Q: The target is a carboxypeptidase regulatory-like domain-containing protein from Planctomycetaceae.

Target sequence: MLTLNLRPVQTGILLAAAALLLPGCGASSEQPDFVSELVPVTGTVTLDGAPLEGVMVNFMPQEGNAIAYGLTDASGKYSLQPQMSGQAEKESSGALPGEYQVYISKLVLPDGTAVPEGLSDAEAEEKGAKQLLPPKYSSPANSSLKATVEKGQTTVDFDLKK

Starting minibinder: SEEEERRQRRFDRNLRRMLRGFGPDRRHMERVLREAREEGFDDKELQVVLNIMMQRIRYGPESREDVRRKLKKKGFTEEQIEIVLRALQ

The predicted pose of the binder on its target:
Amino acid sequence: MLTLNLRPVQTGILLAAAALLLPGCGASSEQPDFVSELVPVTGTVTLDGAPLEGVMVNFMPQEGNAIAYGLTDASGKYSLQPQMSGQAEKESSGALPGEYQVYISKLVLPDGTAVPEGLSDAEAEEKGAKQLLPPKYSSPANSSLKATVEKGQTTVDFDLKK
Amino acid sequence: SEEEERRQRRFDRNLRRMLRGFGPDRRHMERVLREAREEGFDDKELQVVLNIMMQRIRYGPESREDVRRKLKKKGFTEEQIEIVLRALQ
Repeated sequence: MLTLNLRPVQTGILLAAAALLLPGCGASSEQPDFVSELVPVTGTVTLDGAPLEGVMVNFMPQEGNAIAYGLTDASGKYSLQPQMSGQAEKESSGALPGEYQVYISKLVLPDGTAVPEGLSDAEAEEKGAKQLLPPKYSSPANSSLKATVEKGQTTVDFDLKK
Repeated sequence: SEEEERRQRRFDRNLRRMLRGFGPDRRHMERVLREAREEGFDDKELQVVLNIMMQRIRYGPESREDVRRKLKKKGFTEEQIEIVLRALQ
């Protein structure tokens, strides 16, 4: 039996002693199965044919799977990793299979530079920060972008137009 | 532990980066997540709450019964479900 998975809330409740005490953790439906089901996802983002660097690609699941995200490099390439906590986060890449709404975002200051990580949203707004991309790509509520992650499918490209 | 604290800081940093794309709803979402964390929700449970909020932003609010059903499927206790439902008001 692997070390009992203890979180402060779970420890205070029962250590989820019931099904969570089961031996052969590989047969459990709890944590390791989630990581083993991740599908590597990569792709490129272009705007009017040119690579788009430094944008965050966000995959928002329709069914409550883990959110996945990736930041594009100088060639416009990104690789997804799941937004999650625990031991698996550092060792994880990809996303769970499923349907996703996608938004692609980068806040920029009026001089075109990225908003510093430590700047609050209120401070960024006060300094005139705006989304680089129009709401049809950058707004979680209004983005028209979608993606399907399937077993064996590893590439999702976004060819954006202004 | 120190390892858990590092993982939580990383989770929080990544969450902040993602919420930066949510515009006017960011403050409400941060409040709901903060309240849930104060009630002892772990990061996995916070991810479920976040997914529900993102769906509400895109598709509008779900009925209390639909949210309850989703949370039950994810293993939330009745106490946790009521906390989420109240926070989403």

A: All structures and binding changes here are computed, not measured.

Q: How does the binder fare with K44Y and Y59S, both in helix 3?

A: It probably matches the starting design, which remains the working design. Position 44 leaves target Q31 and only grazes M84, while the shorter S59 loses the hydrogen bond to target Q101. Neither old contact seems essential.

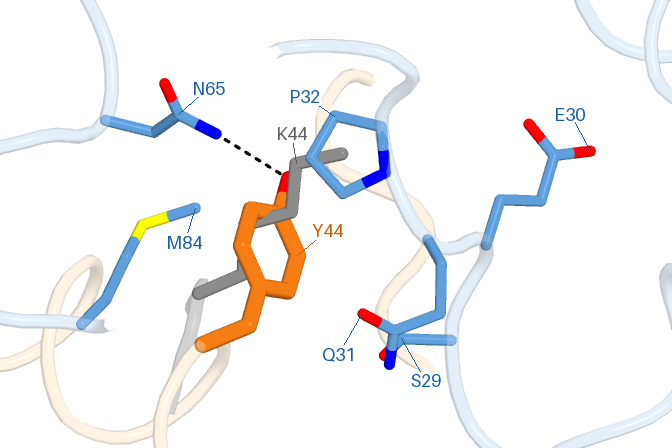
K44Y near target Q31 and M84, with the old side chain gray, the new orange and target residues blue. The close-ups each come from a single predicted structure, whose polar contacts are dashed; a bond that most other predictions lack is treated as absent in the text.

Q: Is R10F, in helix 1, predicted to weaken binding?

A: No, comparable binding is expected, so R10 stays. A salt bridge with target E89 gives way to ring packing on S85 and G86, apparently an even trade.

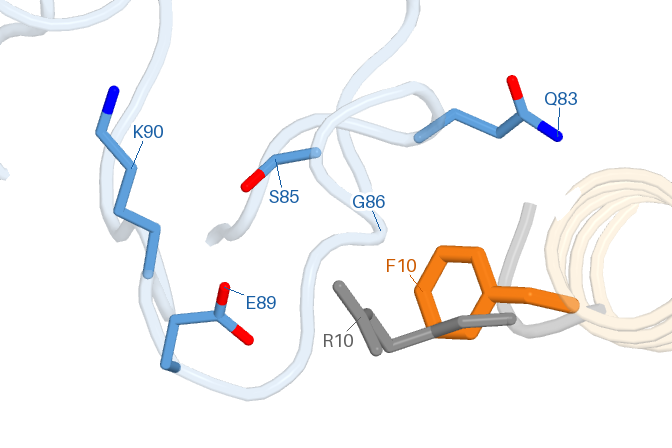
R10F near target S85, G86 and E89.

Q: Does N14A, in helix 1, enhance binding?

A: No, predicted binding falls sharply, with no reliable pose. N14 packs against target Y69 and hydrogen-bonds to it. Alanine's methyl group cannot make that bond, which may anchor the helix.

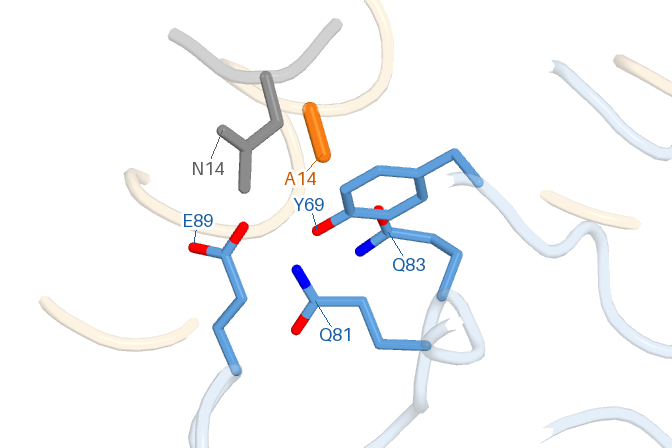
N14A near target Y69 and Q83.

Q: How do F11T in helix 1, G40F in a loop and Y59L affect the favourability of binding?

A: It drops steeply in the prediction, and the binder's placement becomes uncertain. F11 lay against target M84 and S85, Y59 bonded to Q101, and G40 had no lasting contact. Lost packing or a strained loop could be responsible, but the mutations cannot be separated.

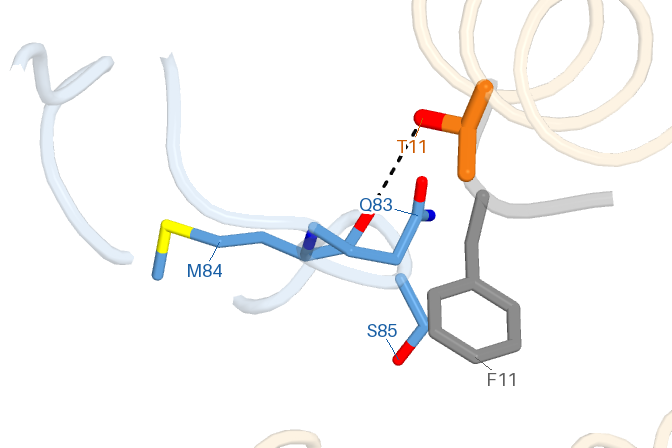
F11T near target Q83, M84 and S85.

Q: Do R7G, R13H and R17L, along helix 1, do anything to binding?

A: Not really, the prediction is neutral, so they are dropped. Positions 7 and 13 have little or no contact either way. L17 still packs on target M56 without arginine's salt bridge to E117, suggesting that bridge is dispensable.

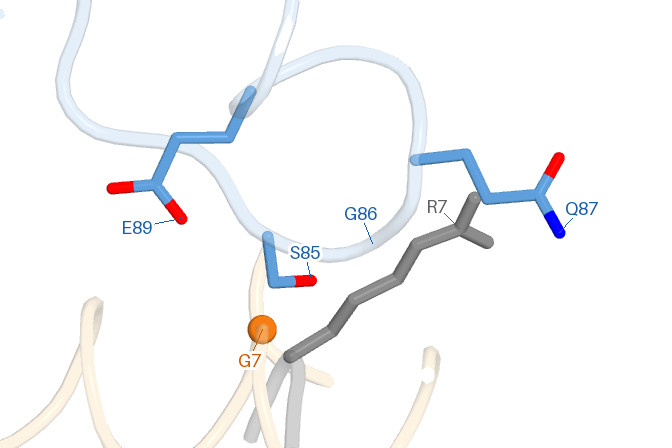
R7G near target S85, G86 and Q87.

Q: Does the K44E variant hold the target as well?

A: Yes, just as well in the prediction, and K44 stays. Packing on target Q31 disappears, while binder R20 and Q47 gain hydrogen bonds to the target backbone. Charge at 44 seems unimportant.

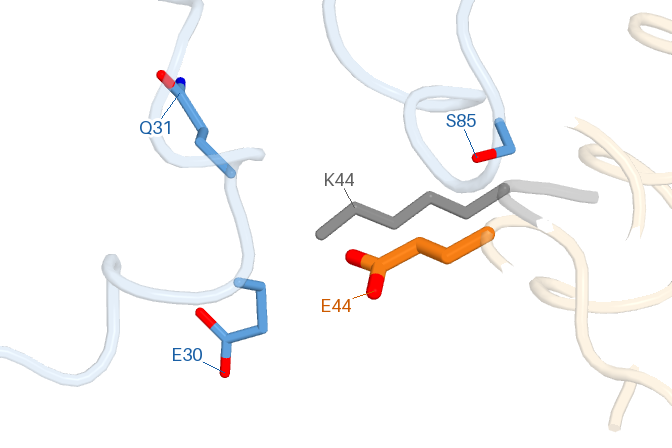
K44E near target E30 and Q31.

Q: How does F22H in helix 1, with M54Q and I57Y in helix 3, compare?

A: It probably underperforms the working design badly, and no convincing pose emerges. F22 packed on target Y103 and P140, M54 on M60 and I67, and I57 on A141. More polar groups may suit this largely hydrophobic surface poorly, though no single mutation can be blamed.

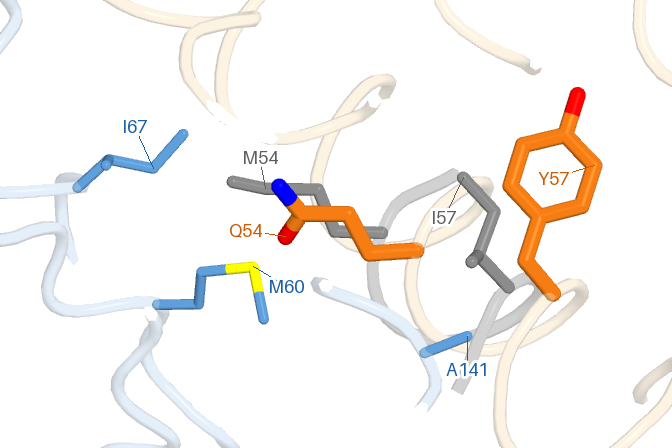
I57Y and M54Q overlaid on the earlier pose, near target M60, I67 and A141.

Q: Is G21P, in helix 1, predicted to weaken binding?

A: No, much better binding is predicted, and this becomes the working design. Glycine only brushed target Q131, whereas proline packs on Y103 and P140, plausibly filling a gap and stiffening the backbone. The pose shifts, bringing binder M18 against target Y69 and N51 against P61, while I57 slips off A141.

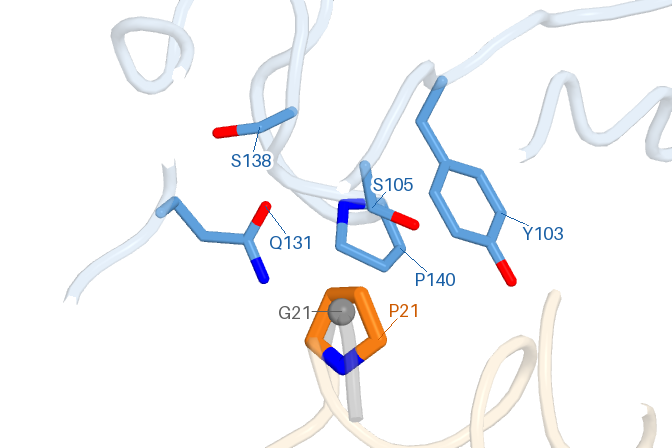
G21P near target Y103, Q131 and P140.

Q: Is binding enhanced by R20E in helix 1 with R37Y in helix 2?

A: No, predicted binding is diminished. Position 20 keeps its packing on target L107 but swaps a salt bridge with D121 for a hydrogen bond to Q131. Position 37, previously free, reaches target L15 and A18 as the pose moves. Repulsion from D121 is a plausible but unisolated cause.

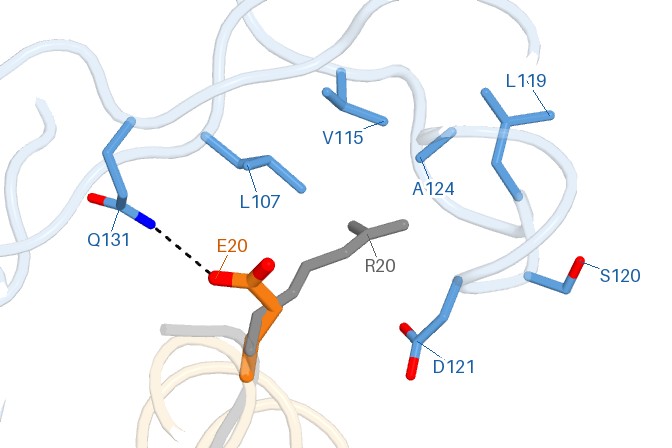
R20E near target L107, D121 and Q131.

Q: What do R17V and M18Q in helix 1, plus N51S in helix 3, do to the favourability of binding?

A: It is predicted to plunge. V17 keeps target M56 but loses L71 and E117. Q18 keeps Y69 but loses M56, I67 and Q83, and S51 withdraws from P61 and I67. Since R17L was tolerated, thinner packing at 18 and 51 is the likelier explanation.

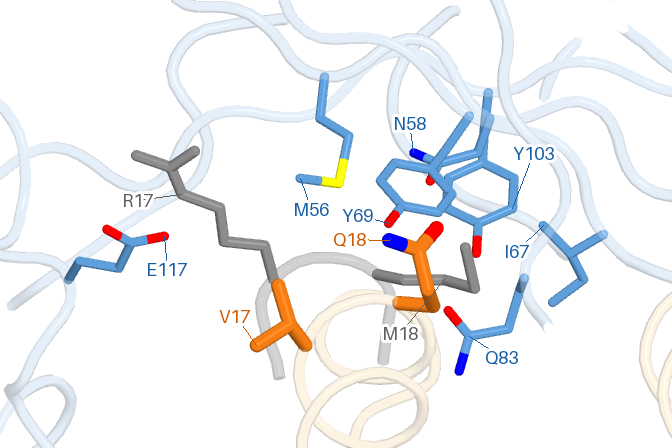
M18Q and R17V near target M56, I67, Y69 and E117.

Q: Do M54F, I57V and, in helix 4, K74R change binding at all?

A: Yes, they are predicted to strengthen it, and all join the working design. F54 keeps target M60 and exchanges I67 for Q101, Y103 and P140, a surface that seems suited to an aromatic ring. V57 and R74 turn glancing contacts into packing on target A141 and G64, respectively. The credit belongs to the set.

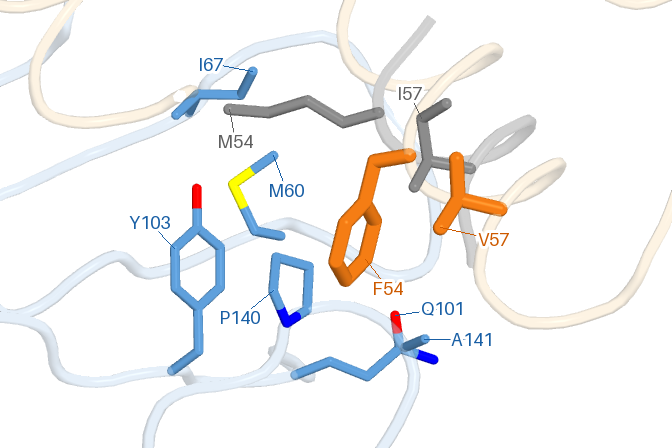
M54F and I57V near target M60, Y103, P140 and A141.

Q: Does the F11R variant hold on as well?

A: Yes, about equally in the prediction, so F11 stays. The ring's packing on target Q83 through S85 and the backbone bond to Q83 go, but arginine bonds to the A88 backbone. Binder D43 moves its hydrogen bonding from target S85 to G86. This loop appears adaptable.

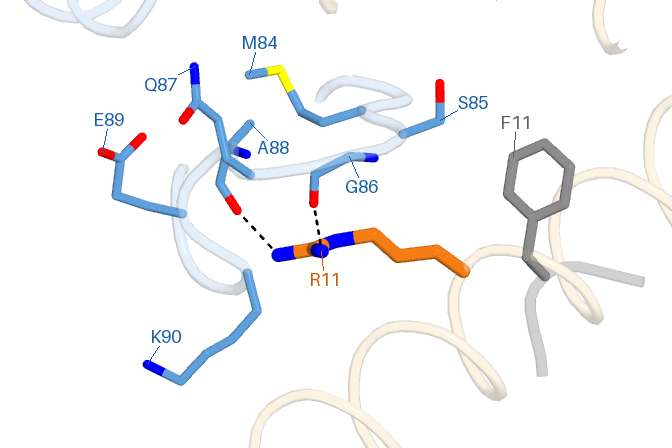
F11R near target M84, S85 and A88.

Q: How does R16K, in helix 1, compare?

A: It probably matches the working design and is not kept. Both side chains are positive, and neither steadily touches the target.

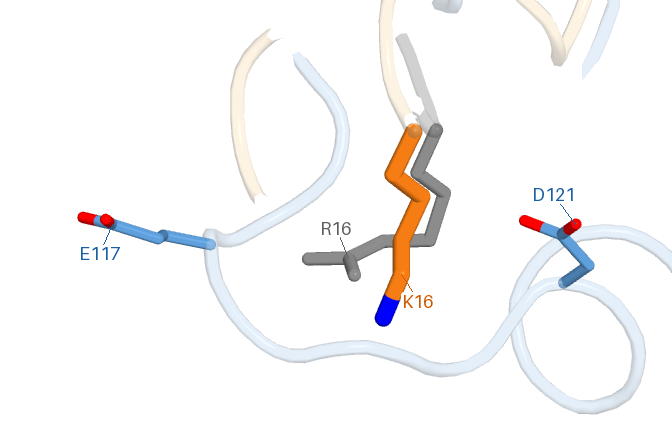
R16K with target E117 and D121.

Q: Is R58Y, in helix 3, expected to weaken binding?

A: Yes, binding is predicted to be weaker. Tyrosine still packs on target Q101 and A141 but loses the hydrogen bonds to the P140 and S143 backbone. Arginine's flexible reach and hydrogen-bond donors likely suit that loop better.

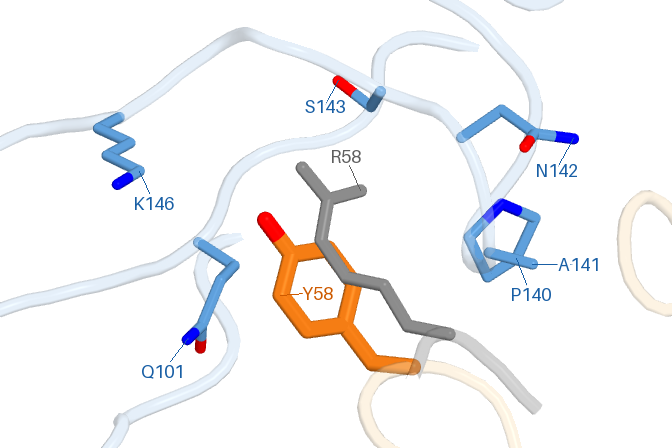
R58Y near target Q101, P140, A141 and S143.

Q: Do Q47N and N51L, in helix 3, enhance binding?

A: Yes, enhancement is predicted, and both enter the working design. N47 retains the bond to target Q83's backbone and packs on I67 instead of bonding to it. L51 gives up a hydrogen bond to target P61 but nestles among M60, P61, N65 and I67. Broader hydrophobic contact may explain the pair's gain.

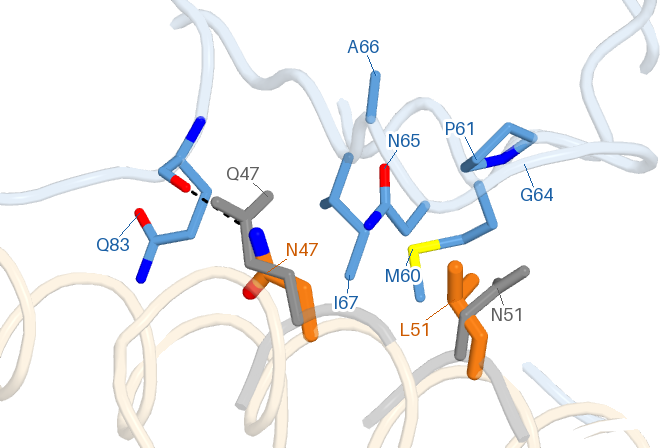
N51L and Q47N near target M60, P61, I67 and Q83.

Q: How does L50W, in helix 3, affect the favourability of binding?

A: It goes down in the prediction, so leucine stays. Tryptophan adds target M60 to the existing I67 contact, while binder R17 loses its salt bridge to E117. Losing that bridge was tolerated earlier, so the contacts give no clear explanation.

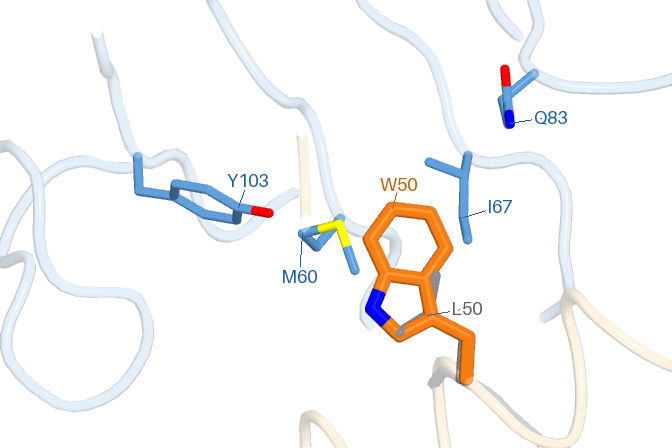
L50W near target M60 and I67.

Q: Which design comes out best?

A: The one carrying G21P, Q47N, N51L, M54F, I57V and K74R. It has a confidently modelled interface and is predicted to bind far better than the start.

Final sequence: SEEEERRQRRFDRNLRRMLRPFGPDRRHMERVLREAREEGFDDKELNVVLLIMFQRVRYGPESREDVRRKLKKRGFTEEQIEIVLRALQ

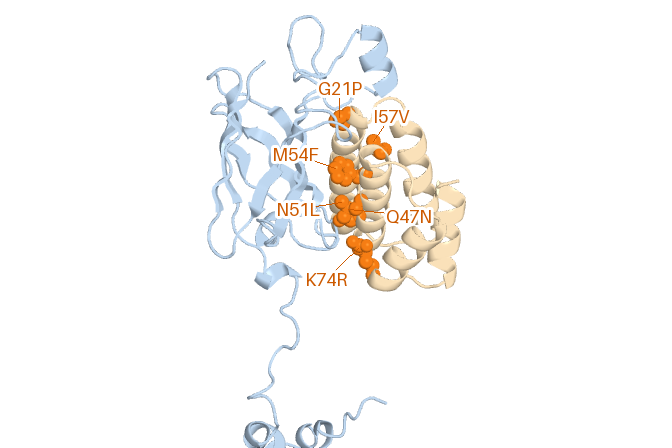
The final complex, target pale blue and binder pale orange, with changed side chains as orange spheres.

Q: What does this target want from a binder?

A: The predictions favor hydrophobic coverage of target M56, M60, I67, Y103 and P140, supplied by binder M18, P21, F22, L50, L51 and F54. Proline at 21 has the clearest individual support. Around this core they favor asparagine at 14 bonding to target Y69, arginine at 58 reaching the P140 and S143 backbone, and probably arginine at 20 facing D121.

They disfavor alanine at 14, tyrosine at 58 and tryptophan at 50, and, on evidence from combined mutations, acid at 20 and more polar core residues. Binder positions 10, 16 and 44 appear tolerant of the changes tried.